Design review of a minibinder against a LAGLIDADG homing endonuclease domain

A phenylalanine, the only aromatic residue at the site, sat on a beta strand among valines and a leucine, near a loop rich in serine, lysine and arginine. This surface belonged to a LAGLIDADG homing endonuclease domain-containing protein from Candidatus Sungbacteria, of which the sequence shown may be a single domain. All structures were computer models, and every effect on binding was predicted from them rather than measured.

Target sequence: MKGALANRQKKEAAIASYKEAGQREISALSFREVLLTGVALYWAEGSRKSKFAFTNSEPAMVAFMAYWLEHIFGIKKEEFMPRIFINAIHEPRIRKVVRFWSDFLGVSVRQFGKPVLLKGRPKKIYENHEHYYGVLALGVRRSGNLKYRVLGLIDALKSAEKISPA

Starting binder, 85 residues: MSLSKESKEKILELIAEFEDEWKEEAKERAKEEGKDQEEYADAVETLGIMADANSEMKELALEELKDISPEFLEILEKILEKYLS

The predicted pose of the binder on its target:
């Protein structure tokens, strides 16, 4: 029985070790690294046809994209138009959900659109999750030119020559 | 009275591409039927956001179209017919 405990401890130690290594390797991001990371994330999760919006359920990723908008494109926090999508089973918690995103992003609750309570049955676990805060769509006021700038950067990224860094 | 999956997908595609036009048309038809114009415009906007986000959100938009009111569904059908004509 000693072998099973030792294997778990080895796995946990390895995970911690690679977490430490990753933190050291990334450390801080330059302006260009932030720019490219946000372009890649918008390429994956951003709207293409409709108005500018980045949509994701992971708070840290949405916060990164808010930072990206502010520091790469000069968007002010007052220009954000966030909107929450969440299954209607969470309606009793909706004020907590709005407050969570408002506090996490540093964006006034007054800027949030009306939450969208989705009425379909959840496909996954049917349970009340105290720490589930739905999906946030991070929009920006008068964002037509912003969208075109970002789509142009995505197109440039698609065709950019790939050079191995030293 | 339910729309085919293909018609629902077309509605979502058109809303994502022409959201402002669909919002204004939905408001006008809501006015003609004595319904809340801003409520219908907001419903169009939220469908557009979901349809253009990612595949999971698009599937949720398709599910929402199954559960919308008959009055709103009829409005969406009339707007779709205009684009297909």
């Amino acid at each position: 029985m000693k072998g099973a405990l030792a294997n778990r401890q080895k796995k946990e130690a390895a995970i911690a070790s690679y977490k430490e290594a990753g933190q050291r390797e990334i450390s801080a991001l330059s302006f260009r690294e932030v720019l490219l990371t946000g372009v890649a994330l918008y390429w994956a999760e951003g709207s293409r046809k409709s108005k500018f919006a980045f949509t994701n359920s992971e708070p840290a990723m949405v916060a990164f994209m808010a930072y990206w908008l502010e520091h790469i494109f000069g968007i002010k926090k007052e220009e954000f138009m966030p909107r929450i999508f969440i299954n209607a089973i969470h309606e009793p918690r909706i004020r907590k959900v709005v407050r969570f995103w408002s506090d996490f992003l540093g964006v006034s609750v007054r800027q949030f659109g009306k939450p969208v309570l989705l009425k379909g049955r959840p496909k996954k676990i049917y349970e009340n999750h105290e720490h589930y805060y739905g999906v946030l769509a991070l929009g920006v006021r008068r964002s037509g030119n912003l969208k075109y700038r970002v789509l142009g950067l995505i197109d440039a990224l698609k065709s950019a020559e790939k050079i191995s860094p030293a | 009275m339910s729309l085919s999956k293909e018609s629902k997908e077309k509605i979502l595609e058109l809303i994502a591409e022409f959201e402002d036009e669909w919002k204004e048309e939905a408001k006008e038809r809501a006015k003609e039927e004595g319904k809340d114009q801003e409520e219908y415009a907001d419903a169009v906007e939220t469908l557009g956001i979901m349809a253009d986000a990612n595949s999971e959100m698009k599937e949720l938009a398709l599910e929402e179209l199954k559960d919308i009111s008959p009055e709103f569904l009829e409005i969406l059908e009339k707007i779709l017919e205009k684009y297909l004509s």

In the starting model, binder T46, I49 and M50 on helix 3 and M57 on helix 4 gathered around that phenylalanine, target F85. Binder D42 and E45 formed salt bridges with target R83, while binder A16, D20 and D52 met the target's S47 to K51 loop. Each candidate was built from, and compared with, the best design so far, called the incumbent. Swaps always refer to binder residues.

The first candidate combined M50I with D52E and ranked far worse. On helix 3, binder M50 had rested against target F85 and L118, and binder D52 had hydrogen-bonded to the backbone of target R48, K49 and S50, as well as the S50 side chain. The variant could not be placed reliably. Glutamate's extra carbon may have overshot the loop, or the branched isoleucine may have fitted poorly where flexible methionine had been.

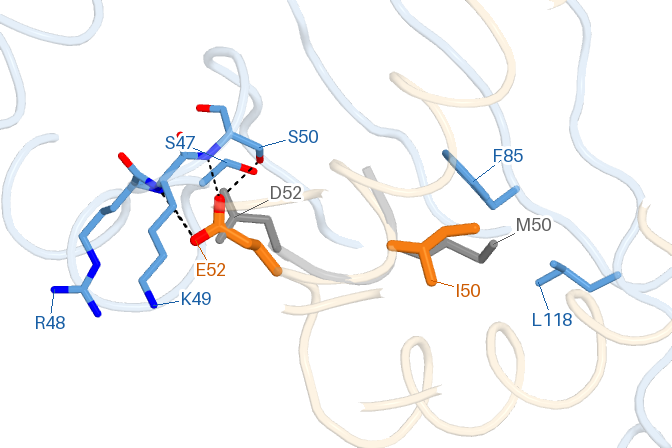
D52E and M50I near target S47 to S50, F85 and L118, with old side chains in gray, new ones in orange and target residues in blue. In every panel, a dashed line is a polar contact in that particular model; only those that persist from model to model count as bonds in the text.

E13W with A53H was predicted to impair binding severely. Binder E13 on helix 1 had only grazed target K49, whereas binder A53 on helix 3 had nestled against target T55. No dependable binding arrangement emerged. Crowding by the histidine ring was plausible, though the bulky tryptophan could also have been responsible.

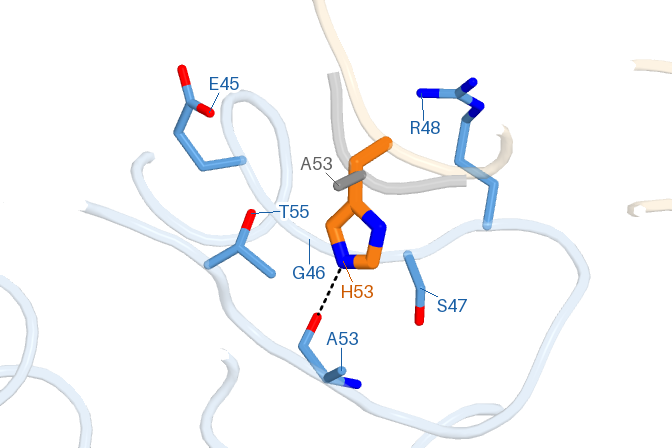
A53H beside target E45, G46, S47, R48 and T55.

A53R with D67A also underperformed in silico by a wide margin. The arginine hydrogen-bonded to target S50 and T55, and A67 on helix 4 lay against target K119, which the aspartate had hardly reached. However, the salt bridge from binder D42 to target R83 disappeared, as did the backbone hydrogen bond from binder A16 to target S50. Accommodating a large residue at 53 may have shifted the binder, costing more than the new contacts returned.

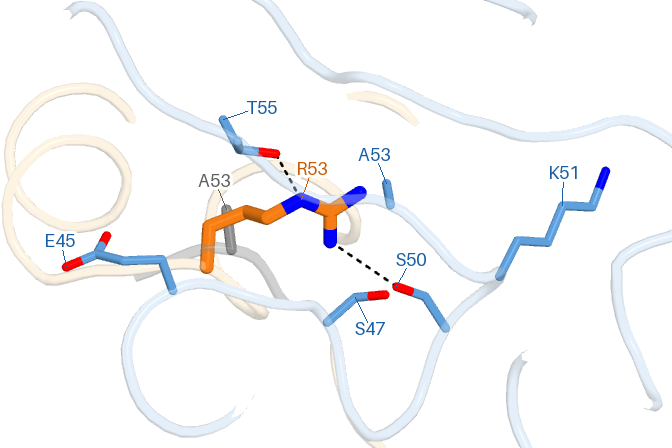
A53R beside target E45, S47, S50, K51 and T55.

Pairing E45L with G48N, both on helix 3, was predicted to diminish binding greatly. Leucine could not replace the salt bridge from binder E45 to target R83, and asparagine added polar bulk where glycine had just brushed target S50. The modelled complex was too uncertain to show which mattered more.

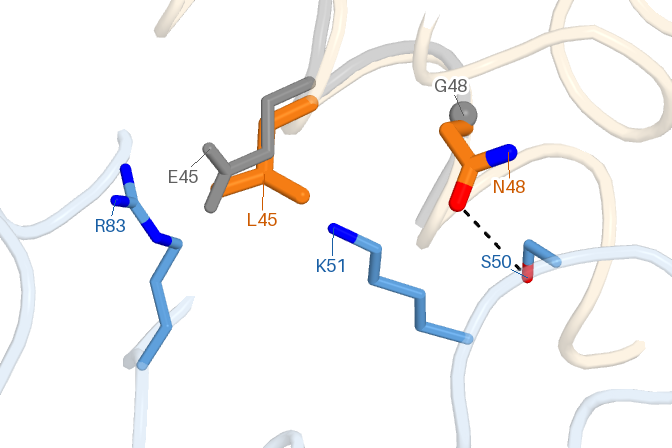
G48N and E45L with target S50, K51 and R83.

The candidate carrying N54K and E64P ranked much worse. Binder N54, in the loop between helices 3 and 4, had hydrogen-bonded to target E45. Binder E64 had leaned on target L118 and bonded to the backbone of target K119. Lysine might have seemed a natural partner for a glutamate, but no trustworthy complex resulted. Proline could well have disrupted helix 4, so the lysine could not be judged separately.

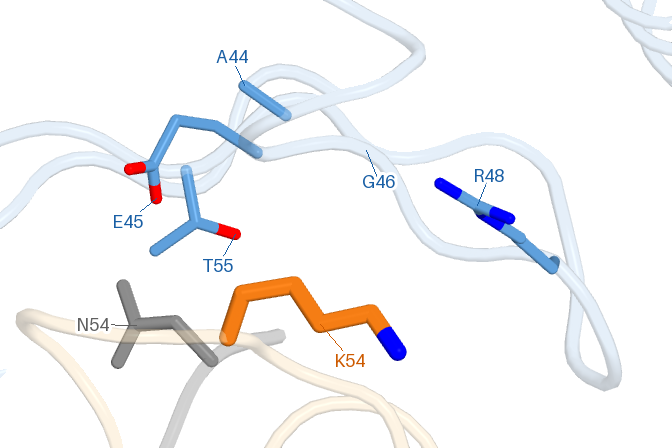
N54K near target A44, E45, G46, R48 and T55.

E19V together with E64Q was predicted to impair binding. Binder Q64 kept the glutamate's contacts with target L118 and the K119 backbone, while V19 on helix 2 lost a faint contact with target S50 and K51. These small differences did not clearly explain the decline, although both swaps removed negative charge near target lysines.

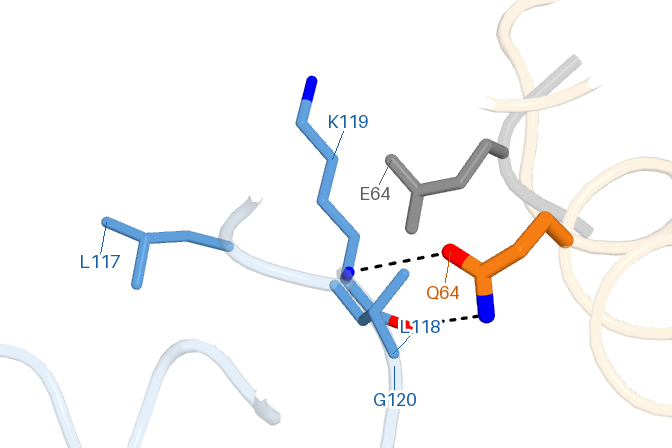
E64Q beside target L117, L118, K119 and G120.

G48A, made alone, outperformed the starting design in silico. Like the glycine, binder A48 only skimmed target S50, so the contacts offered no explanation. Alanine favors helices far more than glycine does, and it may have steadied helix 3 in the middle of its binding stretch. This candidate became the incumbent.

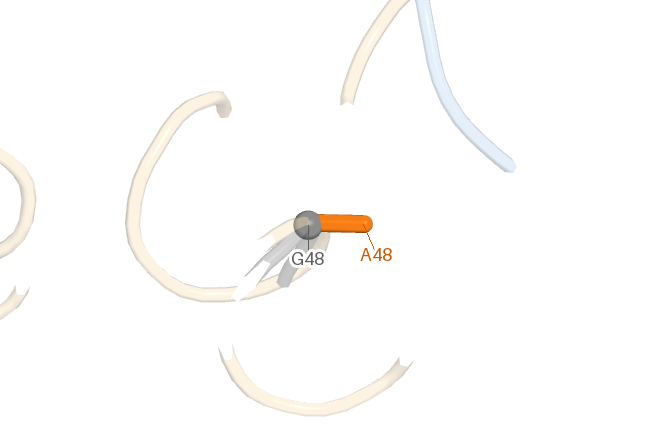
G48A, with no target residue close enough to be drawn.

E45Q with N54R ranked far below the new incumbent. Binder Q45 made no lasting target contact, giving up the salt bridge to target R83. Binder R54 lay against target A44, E45 and R48, but lost the asparagine's hydrogen bond and brought its positive charge close to that of R48. Either the lost attraction or the new repulsion could have accounted for the drop.

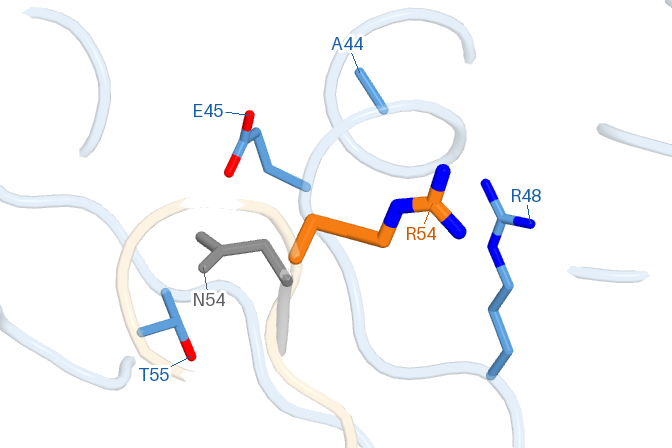
N54R among target A44, E45, R48 and T55.

Predicted binding was sharply diminished by A16E with N54L. Binder A16 on helix 1 had sat against target K49, its backbone bonded to that of target S50, and glutamate was a much larger, charged replacement. Leucine at 54 had no side-chain group to hydrogen-bond with target E45. Without a reliable model of the complex, neither swap could be singled out.

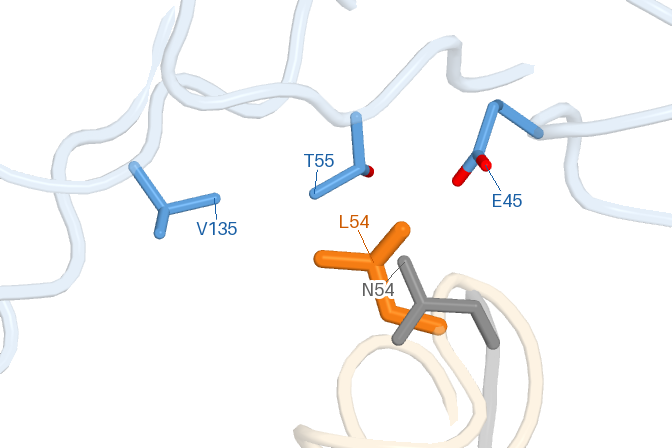
N54L near target E45, T55 and V135.

T46Y with D52W underperformed heavily in silico. Binder T46 had fitted against target F85 and V116, and binder D52 had been enclosed by the target loop from S47 to S50. This variant, too, found no convincing position on the target. Tryptophan could not reproduce a carboxylate's hydrogen bonds to the loop backbone, and either aromatic ring may have been too large for its place.

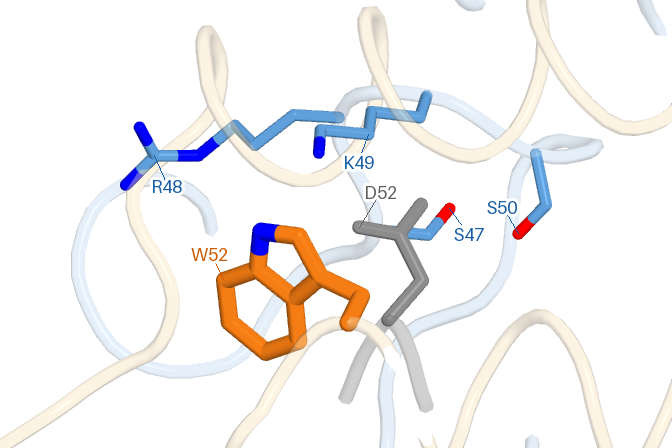
D52W, with the variant laid onto the earlier design's pose, beside target S47, R48, K49 and S50.

A16V with E19Q was predicted to boost binding. Binder V16 stayed against target K49, though the backbone hydrogen bond to target S50 was lost. Binder Q19 hydrogen-bonded to S50, which the glutamate had scarcely reached. A little more nonpolar surface against the lysine's carbon chain may have helped, as may the amide's bond to the serine. Both swaps entered the incumbent, with the credit undivided.

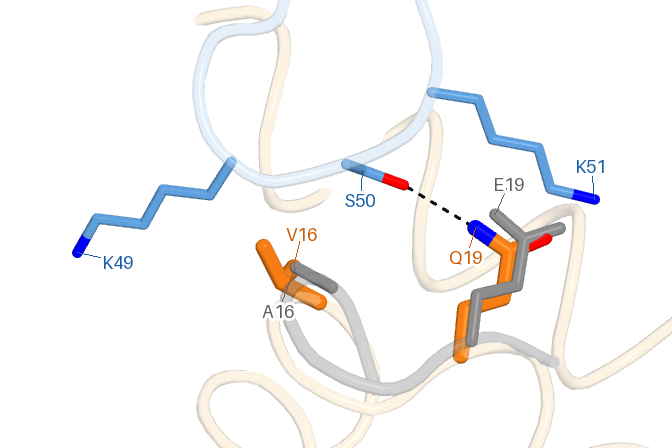
A16V and E19Q beside target K49, S50 and K51.

K23E on helix 2 ranked worse. Binder K23 had been close to the like-charged target K51, so reversing its charge looked favorable, but the glutamate made only marginal contact. Binder Q19 gained contacts with K51, while binder D52 lost its packing against target K49 and binder M57 its contact with target T55. Relief at the edge may have come at the expense of the central fit.

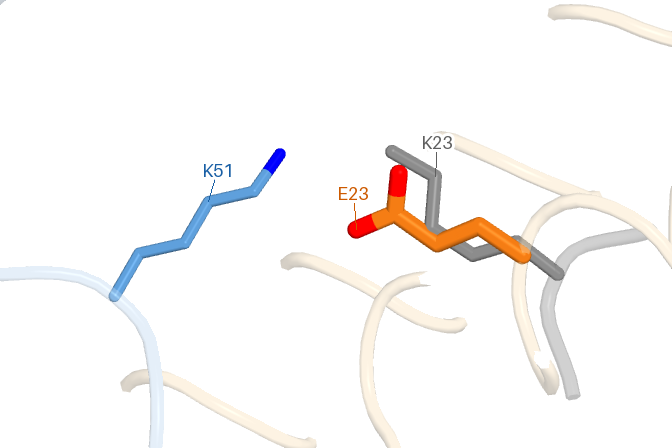
K23E beside target K51.

The combination of T46I and D67Y was predicted to improve binding. Binder I46 lay against target R83 and V116, where threonine had met F85 and V116. Binder Y67 covered target K119 and G120, whereas aspartate had only brushed G120. Binder E64 also settled against K119, although the salt bridge from binder D20 to target K51 was lost. Both new side chains offered more nonpolar surface, which could suit the valine and the long carbon chains of arginine and lysine. The pair was carried forward, its separate effects unknown.

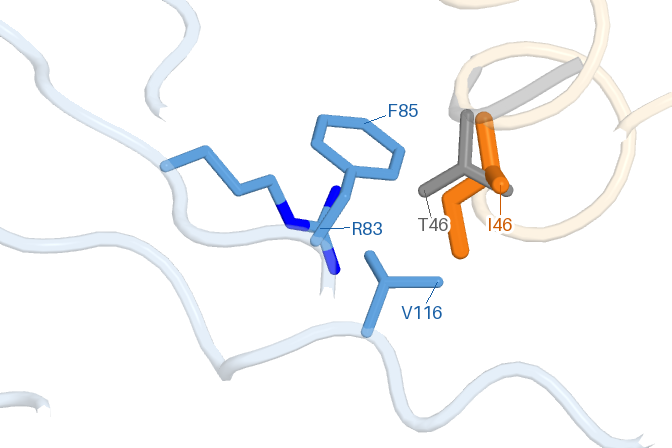
T46I with target R83, F85 and V116.

K58R left predicted binding about the same. Neither lysine nor arginine at this helix 4 position engaged the target consistently, and the charge was preserved. The incumbent kept its lysine.

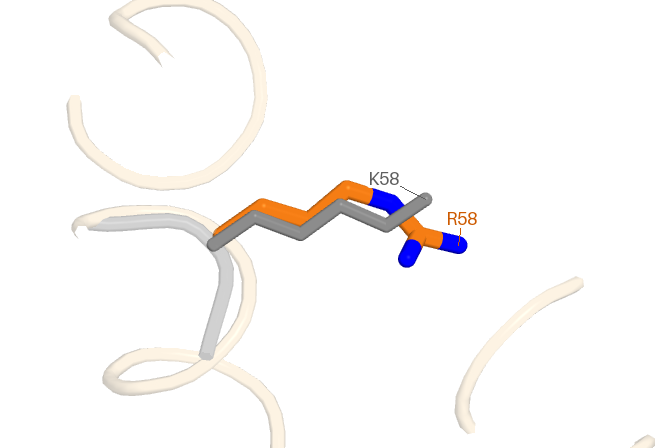
K58R, with no target residue near enough to be shown.

K23E, tried again on the updated incumbent, ranked about level with it. This time binder E23 formed a salt bridge with target K51, and binder E17 formed one with target K49. Yet binder D52 and M57 lost the same contacts as before, and binder Y67 left target G120. The gains and losses appeared to cancel, and the swap was not kept.

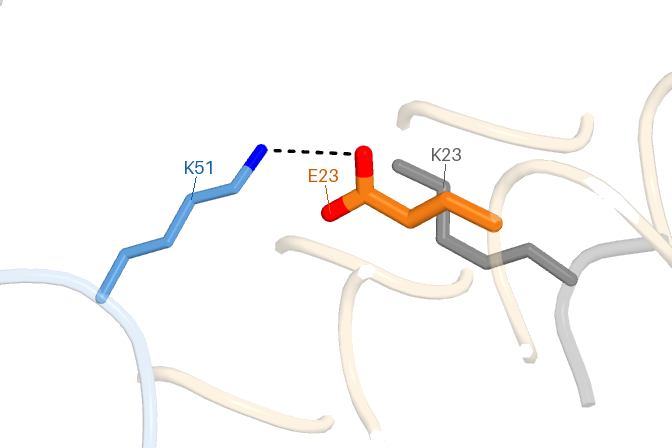
K23E in the updated incumbent, beside target K51.

E59Q made no appreciable difference in silico. This helix 4 position had no persistent target contact as either acid or amide, so its charge seemed unimportant to the interface. The incumbent stood.

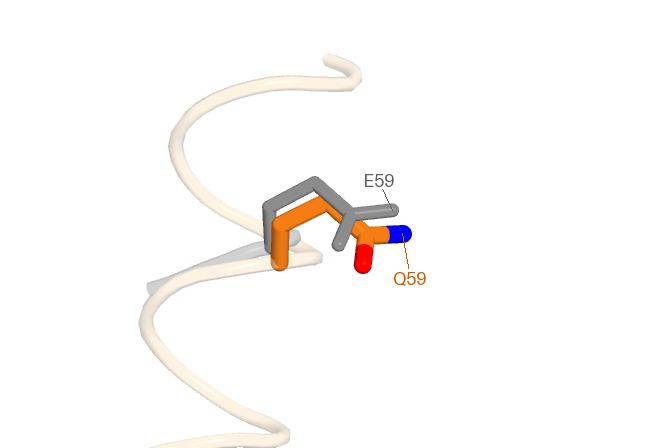
E59Q, with no target residue within drawing range.

V16W with D42E was predicted to diminish binding. Binder W16 still rested on target K49, and E42 on helix 3 preserved the salt bridge to target R83. Binder E17 even gained a salt bridge to K49, and binder Q19 a hydrogen bond to target S50, so the contacts did not explain the result. The larger side chains may have been harder to accommodate. Neither swap was adopted.

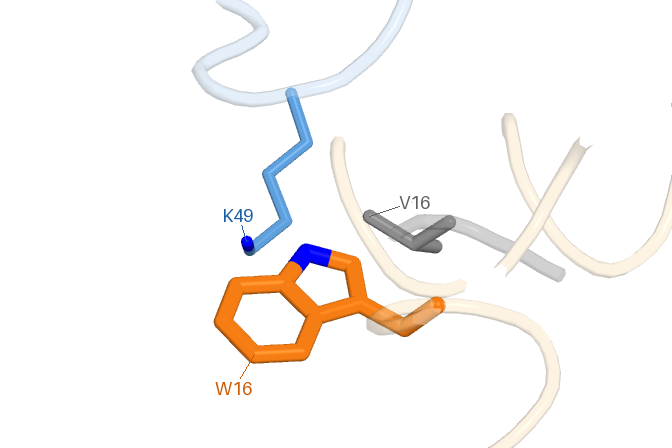
V16W beside target K49.

The best design overall therefore carried A16V, E19Q, T46I, G48A and D67Y. It ranked far better than the start, and its interface was predicted with confidence, although the hydrogen bond from binder Q19 to target S50 was absent from this model.

Final binder: MSLSKESKEKILELIVEFQDEWKEEAKERAKEEGKDQEEYADAVEILAIMADANSEMKELALEELKYISPEFLEILEKILEKYLS

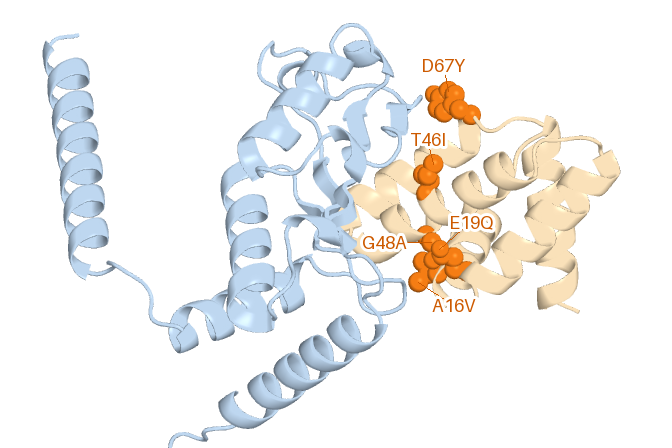
The whole final complex, with the target in pale blue, the binder in pale orange and side chains that differ from the start as orange spheres.

The predictions favored a nonpolar center with closely fitted polar groups around it. Binder I49, M50 and M57 covered target F85, with M50 extending to target L118 and M57 to target T55 and V135. The favored polar pattern was a short aspartate at binder 52 for the backbone of target R48 to S50, asparagine at 54 for target E45, and acids at 42 and 45 near target R83, though only D42 showed that salt bridge in the final model. Binder E64 held the backbone of target K119 and G120. Gains came with helix-favoring alanine at 48, valine at 16 paired with glutamine at 19, and isoleucine at 46 paired with tyrosine at 67.

The predictions argued against replacing binder D52 or N54, enlarging A53, neutralizing binder E45 or putting proline in helix 4, with the caution that each was tested only alongside another swap. They also gave no support to adding salt bridges at the rim when central contacts loosened in exchange.